The surface this binder covers is a patch of strands and loops, where hydrophobic side chains and prolines lie among lysines, glutamates and arginine. It belongs to DNA polymerase sliding clamp 1 (pcn1) from Pyrobaculum aerophilum, and the binder is an antibody Fv. All structures and binding outcomes here are computed, with nothing measured by experiment.

Target sequence: MAKQVLTYIDAKEFAYIIDSISVLVEEANFLIRNDGLYLRALDVSRTAMVDLAIPKESFEEFPEVEELRFGLNFKELKKLLRRVKKGDKISMEFEEGRVRIKLIGKSVRSIVVPSIEVVGEELPTPKVVYTAMVKAASDVLATAVKDADAVADEVKFEASEEALIISASSDKGEVEVKLDKNSELVYEFDVKEPASARFSLEYLVDITSKTSKISDIVTIELATAKPIYLSFDIPAGGKISYFIAPRVE

Starting design: VH: QVQLQQSGPGLVKPSQTLSLTCAISGDSVSSNSAAWNWIRQSPSRGLEWLGRTYYRSKWYNDYAESVKSRITINPDTSKNQFSLQLNSVTPEDTAVYYCARDRGSQASMEDYFGTGAFDIWGQGTMVTVSS VL: DIQMTQSPSSLSASVGDRVTITCRTSQSISSYLNWYQQKPGKAPKLLIYAASSLQSGVPSRFSGSGSGTDFTLTISSLQPEDFATYYCQQSYTFGQGTKVEIK

The two are predicted to dock like this:
């Protein structure tokens, strides 16, 4: 009987990944394929999508399977992950109808949780042709969206050949953050065509706050009136990313 | 009952502009739950999506990369129609042209999946490009 | 670019036969795959959307299944009106078609 176990060396990083996914959803399916771990899910309002891809090379142990699907409730998983200590590993052993999860440190602590059935179709990659790309310090984006949230419930992103402008306005005030292409905090800047779109702040503050604990760098992609794409490289390998549908006026 | 009725000439000379119109009954071209598409079919290329127009607070277009430089799709809300213009045609543009409704969603990520099912089709217009 | 290949390109069958048509994509993609029926001189007609959801007004003998790269349209008991060409479609891309002919 083949052993179906995956082991991730940095349990704390894995906890941050789960926290980041749980901004959008309470439960979702994970897919294990022969080359990696995948997750893709929409929030309840279907306006935001999270996409996780971690190659098998990022794991200390990885199952040899064609495909294994399992659904987890993140509320229960997060309770366990609050107990993670620096240096702990996390291991998941897949059994029929359940998953044995171990935190491996000075001692081994384990729980068994049900593998739940999460109803949903496999989600495709959004069909968007992006015209602007900016790589920047992730905490700069997190601060900008937090500032915008203080004054409004939506934020505008404007990319020009010279800068990315993040702004919000309401009766409470106005906020503008300008990321000049030559700023020390901008690592790449590629604007083929100017882009402008508005987005709900509903998830952005939590997304950027949680993911800044995973990666110091965010890649931002924009096209006029199209979903924003935010992607964060995982230090151990792979990527967590988000699409957020634009507000319509 | 939603219906799509196509009109336009069936013969176009090379280098000229192909123009077709699709009239909508039973739905609105400005419906925020629909998108309005042009698709063509030829023996050499089969079924080929060309582009769409749709209204989500303002008008948007998506065009297939193969024709993006030559295509325009325009809505006409007063006549409840949408049109296709394809510039600089060659004999390789000879095909049956269909308009079709996309099963849309409300302002959501689903609008961007390219997973729209074409649930209502026009009757088709054979367009021959020949001198 | 995603390429879609249907198998077979044509088949002959008798009324009452169980017919299976497959659609294979070049990349592992979503379960959002659609099936259409087209008769000569007519526009395509939607049968199945999202891999397995039956379009309103389509007989229950039609069913769809599959995920990843492999999808299947099944006609459980072929009827005279089912002789047609069938197309799969995803992400604005159509398969090349499968012609179902009377034996």
């Amino acid at each position: 009987m083949a052993k179906q176990v995956l082991t991730y060396i940095d349990a704390k990083e894995f906890a941050y990944i789960i926290d980041s996914i749980s901004v959008l959803v309470e439960e979702a399916n994970f897919l294990i394929r022969n080359d990696g771990l995948y997750l893709r899910a929409l929030d309840v309002s279907r306006t935001a999508m999270v996409d996780l891809a971690i190659p098998k090379e990022s794991f200390e142990e990885f199952p040899e399977v064609e495909e294994l699907r399992f659904g987890l409730n993140f509320k229960e998983l997060k309770k366990l992950l609050r107990r993670v200590k620096k240096g702990d590993k996390i291991s998941m052993e897949f059994e029929e109808g359940r998953v044995r999860i171990k935190l491996i440190g000075k001692s081994v602590r384990s729980i068994v949780v049900p593998s739940i059935e999460v109803v949903g179709e496999e989600l495709p990659t959004p069909k968007v042709v992006y015209t602007a790309m900016v790589k920047a310090a992730s905490d700069v984006l997190a601060t900008a969206v937090k500032d915008a949230d203080a004054v409004a419930d939506e934020v505008k992103f404007e990319a020009s050949e010279e800068a990315l402008i993040i702004s919000a306005s309401s009766d409470k005030g106005e906020v503008e953050v300008k990321l000049d292409k030559n700023s020390e905090l901008v690592y790449e800047f590629d604007v083929k065509e100017p882009a402008s779109a508005r987005f709900s702040l509903e998830y952005l503050v939590d997304i950027t706050s949680k993911t800044s604990k995973i990666s110091d760098i965010v890649t931002i992609e924009l096209a006029t009136a199209k979903p924003i794409y935010l992607s964060f490289d995982i230090p151990a390998g792979g990527k967590i990313s988000y699409f957020i549908a634009p507000r319509v006026e | 009952q939603v219906q799509l009725q196509q009109s336009g000439p069936g013969l176009v000379k090379p280098s000229q502009t192909l123009s077709l119109t699709c009239a909508i009954s039973g739905d609105s071209v400005s419906s925020n739950s629909a998108a309005w598409n042009w698709i063509r079919q030829s023996p050499s290329r089969g079924l080929e999506w060309l582009g769409r127009t749709y209204y989500r607070s303002k008008w948007y277009n998506d065009y297939a990369e193969s024709v993006k430089s030559r295509i325009t799709i325009n809505p006409d809300t007063s006549k409840n129609q949408f049109s296709l213009q394809l510039n600089s045609v060659t004999p390789e543009d000879t095909a049956v042209y269909y308009c079709a409704r996309d099963r849309g969603s409300q302002a959501s990520m689903e609008d961007y999946f390219g997973t729209g099912a074409f649930d209502i089709w026009g009757q088709g217009t054979m367009v021959t490009v020949s001198s | 670019d995603i390429q879609m290949t249907q198998s077979p390109s044509s088949l002959s069958a008798s009324v009452g036969d169980r017919v299976t048509i497959t659609c294979r994509t070049s990349q592992s993609i979503s379960s959002y795959l659609n099936w259409y029926q087209q008769k000569p001189g007519k526009a395509p007609k939607l049968l199945i959307y999202a891999a397995s959801s039956l379009q309103s007004g389509v007989p229950s003998r039609f069913s769809g299944s599959g995920s990843g790269t492999d999808f299947t349209l099944t006609i459980s008991s072929l009827q005279p009106e089912d002789f047609a060409t069938y197309y799969c479609q995803q992400s604005y891309t159509f398969g090349q078609g499968t012609k179902v002919e009377i034996k």

Binder residues are prefixed H: (heavy chain) or L: (light chain), and target residues have no prefix. Numbering is sequential along each chain, not by an antibody scheme. Each mutant is compared with the reference, the best design so far. Initially that is the starting design, which has no reliable placement on the target.

What does H:Arg103→Glu + H:Met109→Ile do in CDR-H3?

Prediction: Computed binding is about unchanged. The charge reversal and the branched side chain leave the placement uncertain, so there are no contacts to compare.

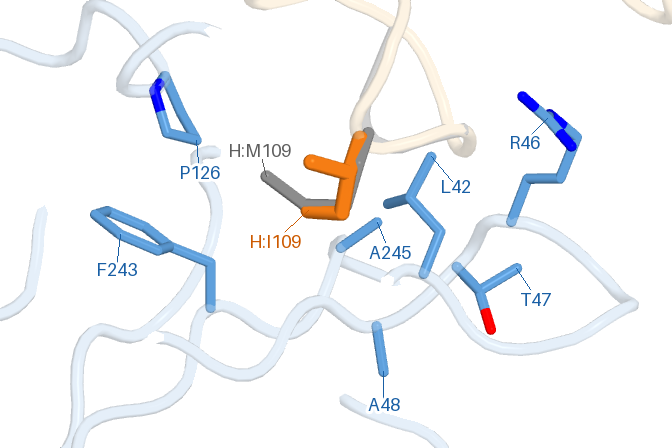
H:Met109→Ile, old side chain gray and new orange, with target residues in blue, including Leu42, Arg46 and Phe243. Throughout, dashed lines are the polar contacts of just the one model drawn; the text counts only contacts that most of the models share.

How does H:Phe113→Val + L:Ser30→Lys fare?

Prediction: It scores below the reference. CDR-H3 loses a ring and CDR-L1 gains a positive charge, but without a dependable structure the cause stays open.

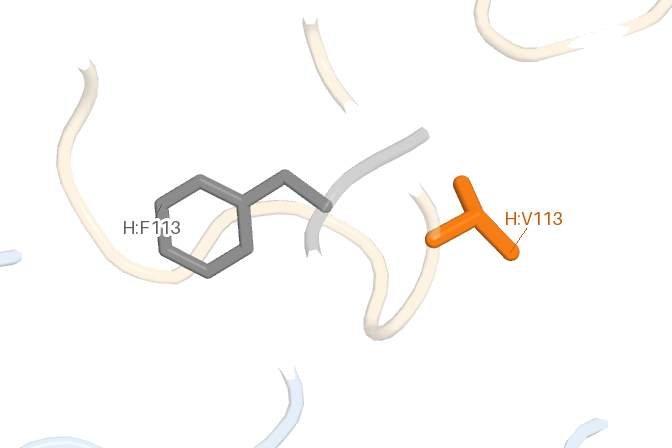
H:Phe113→Val, with the old binder overlaid on the new pose.

What about H:Arg103→Glu + L:Ala50→Tyr?

Prediction: Computed binding goes up slightly, and this mutant becomes the reference. The binder now has a defined position, with CDR-H3 against the clamp. Neither H:Glu103 nor L:Tyr50, in CDR-L2, touches the target consistently, so their contacts do not explain the gain.

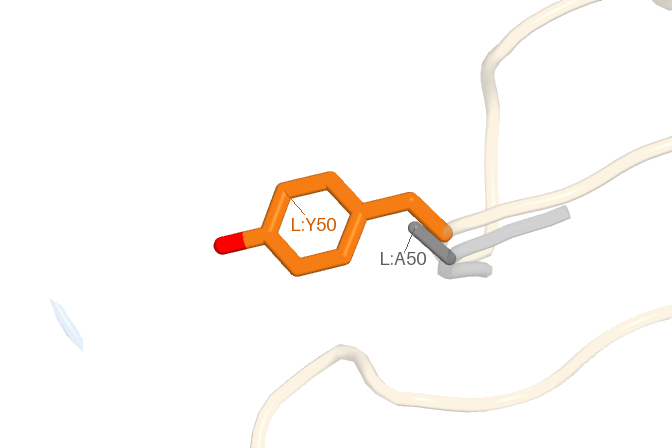
L:Ala50→Tyr, with the old binder overlaid on the new pose.

What follows from H:Phe113→Tyr + L:Tyr50→Ala?

Prediction: The mutant is predicted to bind more weakly, and its placement becomes uncertain. H:Phe113 rests against Leu42, Met49, Leu123, Pro124 and Pro126 in the reference. An added hydroxyl may suit this oily setting poorly, though the light-chain reversion could also be responsible.

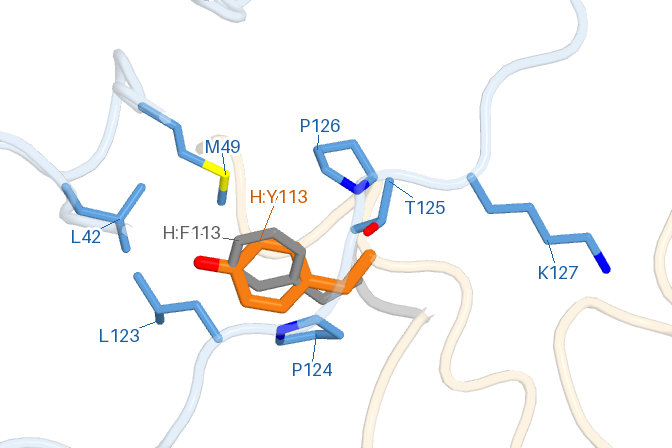
H:Phe113→Tyr with target residues including Leu42, Met49, Leu123 and Pro126.

Where does H:Ala107→Arg + L:Tyr50→Ala land?

Prediction: It scores about level with the reference and is not kept. H:Ala107 only grazes Arg46, Thr47, Ala245, Pro246 and Val248. The mutant cannot be placed reliably, so what the long, charged arginine does is unknown.

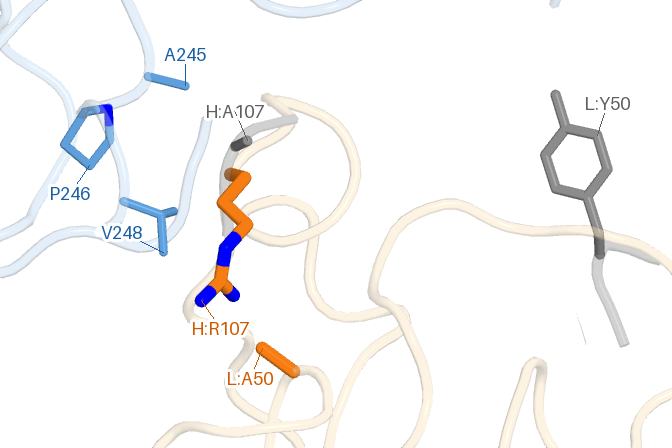
H:Ala107→Arg + L:Tyr50→Ala with the target's Ala245, Pro246 and Val248.

And L:Tyr50→Ala + L:Tyr92→Trp?

Prediction: Computed binding goes down. Neither tyrosine, in CDR-L2 or CDR-L3, has a lasting target contact, and the mutant has no settled position. Contacts offer no explanation.

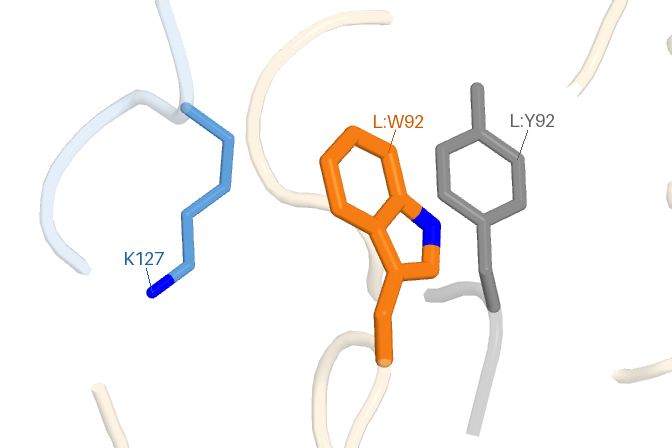
L:Tyr92→Trp with the target's Lys127.

What happens with H:Ala117→Tyr + H:Ile120→Tyr + L:Tyr50→Ala?

Prediction: Computed binding holds roughly steady, and the reference stays. None of these positions engages the target before or after. Elsewhere, H:Tyr112 gains contact with Pro126, while H:Phe113 leaves Leu123 and L:Ser91 loses its hydrogen bond to Lys127. These shifts may offset one another.

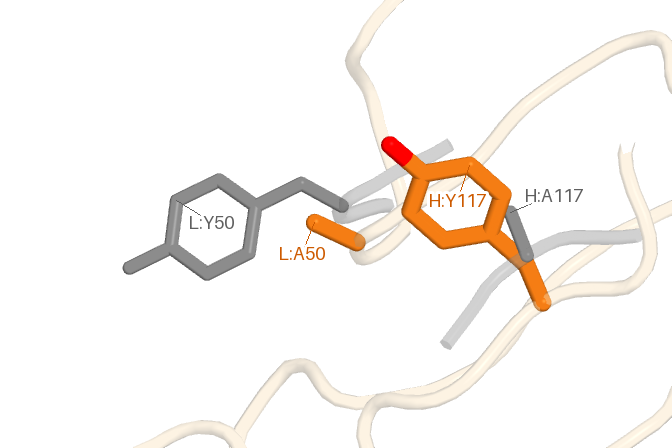
L:Tyr50→Ala + H:Ala117→Tyr, with no target residue near enough to draw.

How does H:Ser108→Thr + L:Tyr50→Ala compare?

Prediction: It scores slightly below the reference. H:Ser108 hydrogen-bonds to the backbone of Arg46, whereas the mutant's contacts are uncertain. Threonine keeps the hydroxyl but adds a methyl that might crowd this bond, although that effect cannot be separated from the reversion.

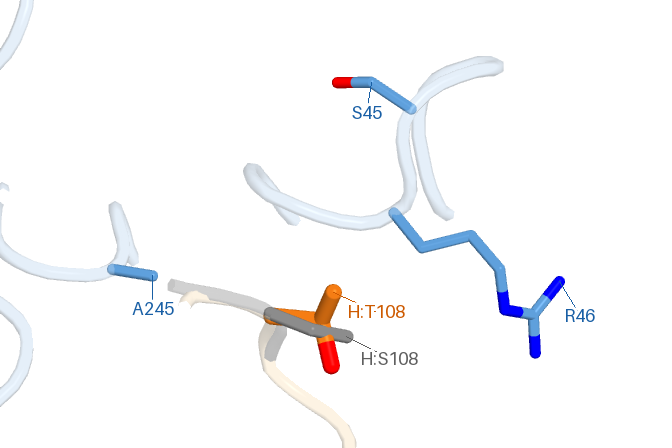
H:Ser108→Thr with the target's Ser45, Arg46 and Ala245.

What does H:Ser57→His + H:Lys58→Tyr do in CDR-H2?

Prediction: The pair is predicted to boost binding and is carried forward. H:Ser57 brushes Glu249, and the larger histidine also reaches Arg198 and Val248, still lightly. H:Tyr58 gives up the lysine's contact with Thr224. H:Tyr112 also loses Val128, and the bond from L:Ser91 to Lys127 disappears, so the contacts give no clear reason for the gain.

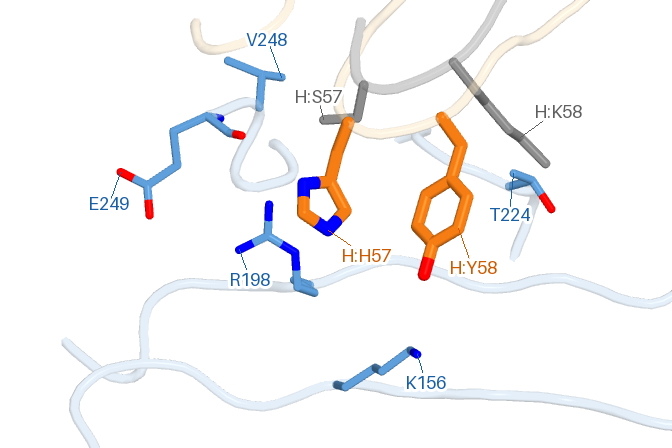
H:Ser57→His + H:Lys58→Tyr with target residues including Arg198, Thr224, Val248 and Glu249.

What comes of H:His57→Ser + H:Tyr58→Lys + H:Gly116→Tyr + L:Tyr50→Ala?

Prediction: This mutant is predicted to bind more tightly and becomes the reference, differing from the start only by H:Glu103 and H:Tyr116. The restored H:Lys58 forms a salt bridge with Glu193 and lies against Thr224, while H:Ser57 skims Thr224 and Ala225. H:Tyr60 trades packing against those two for a hydrogen bond to the Thr224 backbone and contact with Lys226. H:Gln106 meets Val248, and H:Arg52 no longer sits near the like-charged Lys226.

Better charge pairing may contribute. H:Tyr116 has no stable target contact, but replacing a flexible glycine could steady CDR-H3. No single edit can take the credit.

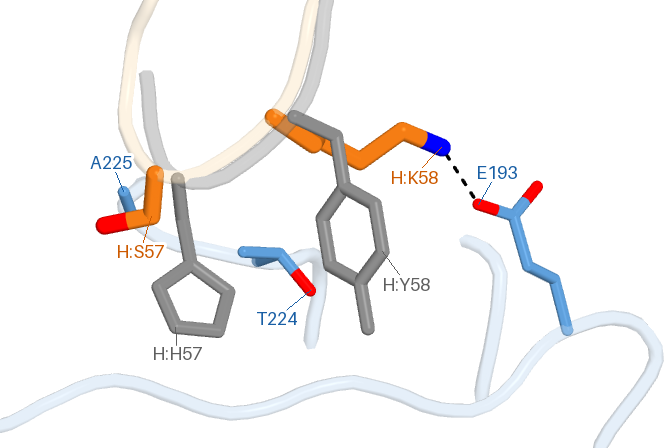
H:His57→Ser + H:Tyr58→Lys with the target's Glu193, Thr224 and Ala225, the old binder overlaid on the new pose.

What is the effect of H:Met109→Leu + H:Tyr116→Gly?

Prediction: Computed binding goes down sharply, and the defined placement is lost. H:Met109 nestles among Leu42, Thr47, Ala48, Pro126, Pro227, Phe243, Ile244 and Ala245, with a backbone-to-backbone hydrogen bond to Arg46. Leucine may fit this pocket less well, or the returning glycine may loosen the loop.

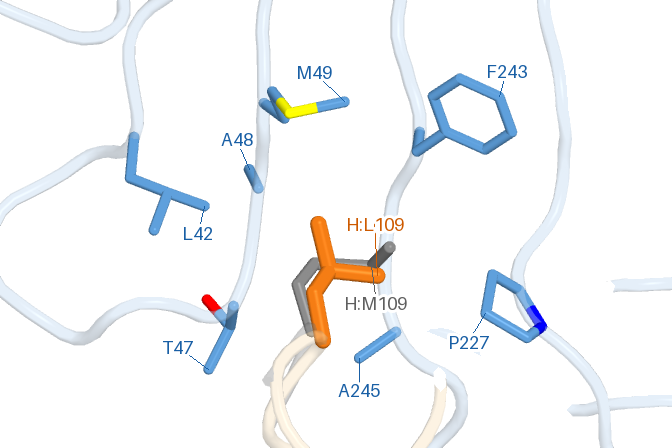
H:Met109→Leu with target residues including Leu42, Met49, Pro227 and Phe243.

How about H:Ser108→Asp + H:Tyr116→Gly?

Prediction: The pair is computed to be strongly unfavorable, leaving no trustworthy complex. In this reference H:Ser108 touches Arg46 and Ala245 only lightly. Aspartate brings a charge and lacks serine's hydrogen-bond donor, which could matter, but the glycine is again a suspect.

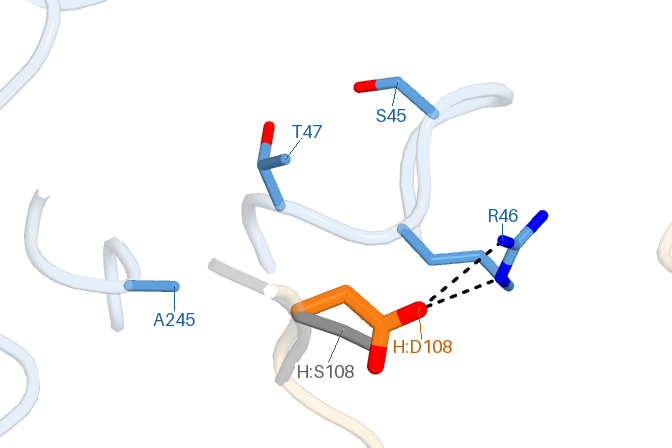
H:Ser108→Asp with the target's Ser45, Arg46, Thr47 and Ala245.

Where does H:Thr115→Pro + H:Tyr116→Gly stand?

Prediction: It scores far below the reference and cannot be placed with confidence. Neither original residue holds on to the target, which suggests an effect through loop shape. Three steep losses now share H:Gly116, though none tests it alone.

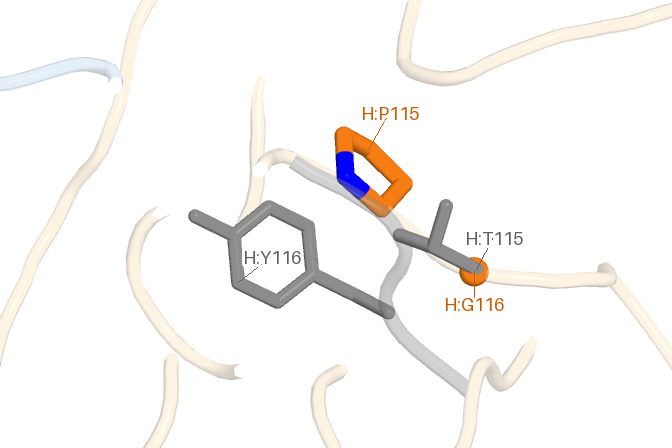
H:Thr115→Pro + H:Tyr116→Gly, with no target residue near enough to draw.

What if the edits are H:Thr115→Val + H:Tyr116→Asp?

Prediction: They are predicted to diminish binding greatly, and the placement is again unclear. Neither position had a steady target contact to lose, so the effect is probably indirect, this time without glycine.

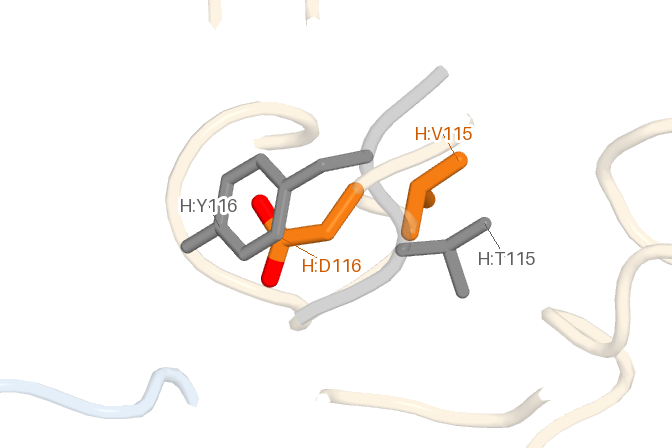
H:Thr115→Val + H:Tyr116→Asp, with no target residue near enough to draw.

How does H:Gln106→Pro + H:Met109→Ile + H:Thr115→Pro + H:Tyr116→Asp + L:Ser91→Glu fare?

Prediction: Computed binding goes up, and all five edits enter the reference. In CDR-L3, L:Glu91 turns a hydrogen bond with Lys127 into a salt bridge. H:Ile109 keeps the pocket and the backbone bond to Arg46, exchanging Pro126 for Met49. H:Pro106 retains contact with Val248, while H:Pro115 and H:Asp116 have no steady target partner. Nearby, H:Ser108 bonds to the Arg46 backbone, H:Glu110 gains Leu42 as H:Phe113 loses it, and H:Tyr112 reaches Pro246.

The new charge pair and a proline-stiffened loop are plausible causes, but neither is isolated. H:Pro115 and H:Asp116 each appeared in a much poorer mutant, so their effect may depend on the accompanying edits.

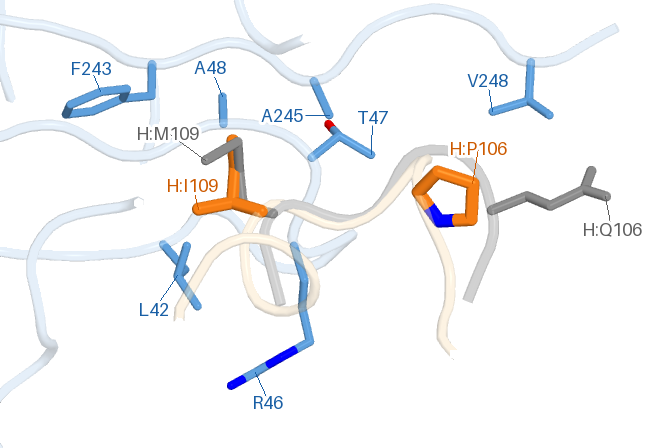
H:Met109→Ile + H:Gln106→Pro with target residues including Leu42, Arg46, Phe243 and Val248.

What results from H:Tyr54→Gln + L:Tyr32→Val?

Prediction: Computed binding barely moves, and the reference stands. H:Tyr54 hydrogen-bonds to Lys226, which glutamine merely brushes, and neither residue at L:32 engages the target. New hydrogen bonds from H:Asn32 to the Glu249 backbone and from L:Ser31 to Glu121 may compensate.

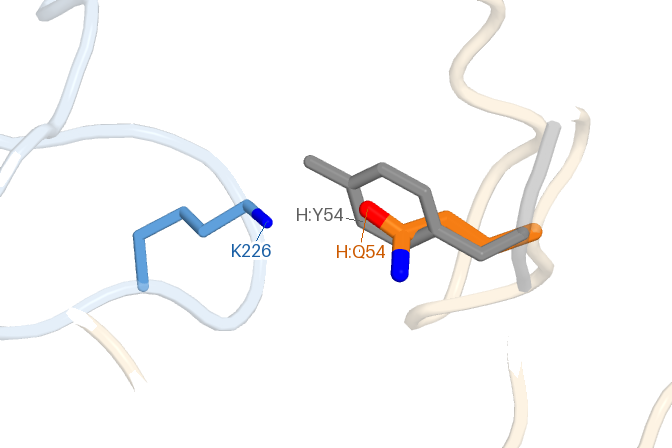
H:Tyr54→Gln with the target's Lys226.

What does H:Tyr60→Leu + H:Tyr112→Val do?

Prediction: The mutant is predicted to bind far more weakly, with no reliable position. H:Tyr60 bonds to the Thr224 backbone and leans on Lys226. H:Tyr112 lies against Pro126, Pro227 and Pro246 and shares a backbone hydrogen bond with Lys127. Smaller aliphatic side chains probably cannot replace the rings or the H:Tyr60 hydroxyl, though either edit could dominate.

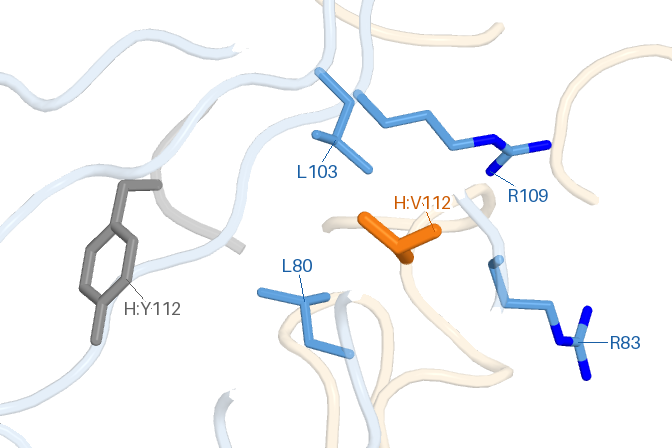
H:Tyr112→Val with the target's Leu80, Arg83, Leu103 and Arg109, the old binder overlaid on the new pose.

The best design overall is the start with H:Arg103→Glu + H:Gln106→Pro + H:Met109→Ile + H:Thr115→Pro + H:Gly116→Asp + L:Ser91→Glu. It scores far above the starting design and has a confidently predicted interface.

Final design: VH: QVQLQQSGPGLVKPSQTLSLTCAISGDSVSSNSAAWNWIRQSPSRGLEWLGRTYYRSKWYNDYAESVKSRITINPDTSKNQFSLQLNSVTPEDTAVYYCARDEGSPASIEDYFGPDAFDIWGQGTMVTVSS VL: DIQMTQSPSSLSASVGDRVTITCRTSQSISSYLNWYQQKPGKAPKLLIYAASSLQSGVPSRFSGSGSGTDFTLTISSLQPEDFATYYCQQEYTFGQGTKVEIK

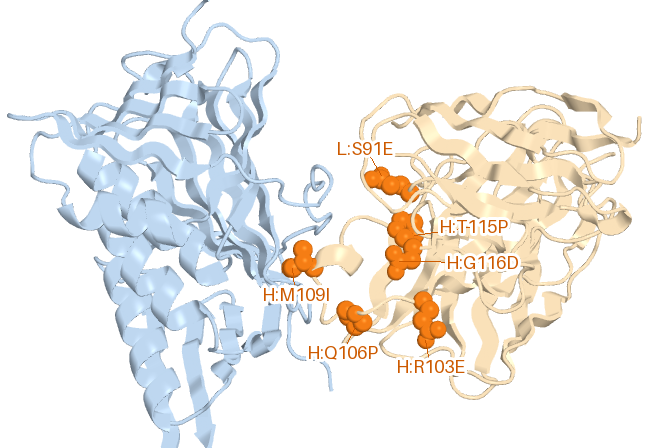
The whole final complex, target pale blue and binder pale orange, with side chains that differ from the start as orange spheres.

Against this target, the predictions favor a CDR-H3 that covers the hydrophobic patch: H:Ile109 among Leu42, Met49 and Phe243, H:Tyr112 against the prolines, H:Phe113 beside Leu123, and H:Pro106 on Val248. Hydrogen bonds to the target's backbone come from a small hydroxyl side chain at H:108, a tyrosine at H:60, and the main chain at H:109 and H:112. Around this core, the favored design pairs opposite charges: H:Lys58 with Glu193, H:Glu110 with Arg46, and L:Glu91 with Lys127. H:Tyr54 appears more replaceable.

The predictions argue against shrinking H:Tyr60 and H:Tyr112 together, and suggest caution in replacing H:Phe113 or H:Ser108 or returning glycine to H:116. Because every mutant combines edits, these preferences are inferences. H:115 and H:116 in particular are best chosen with the rest of the loop, since they appear to matter without any steady contact with the target.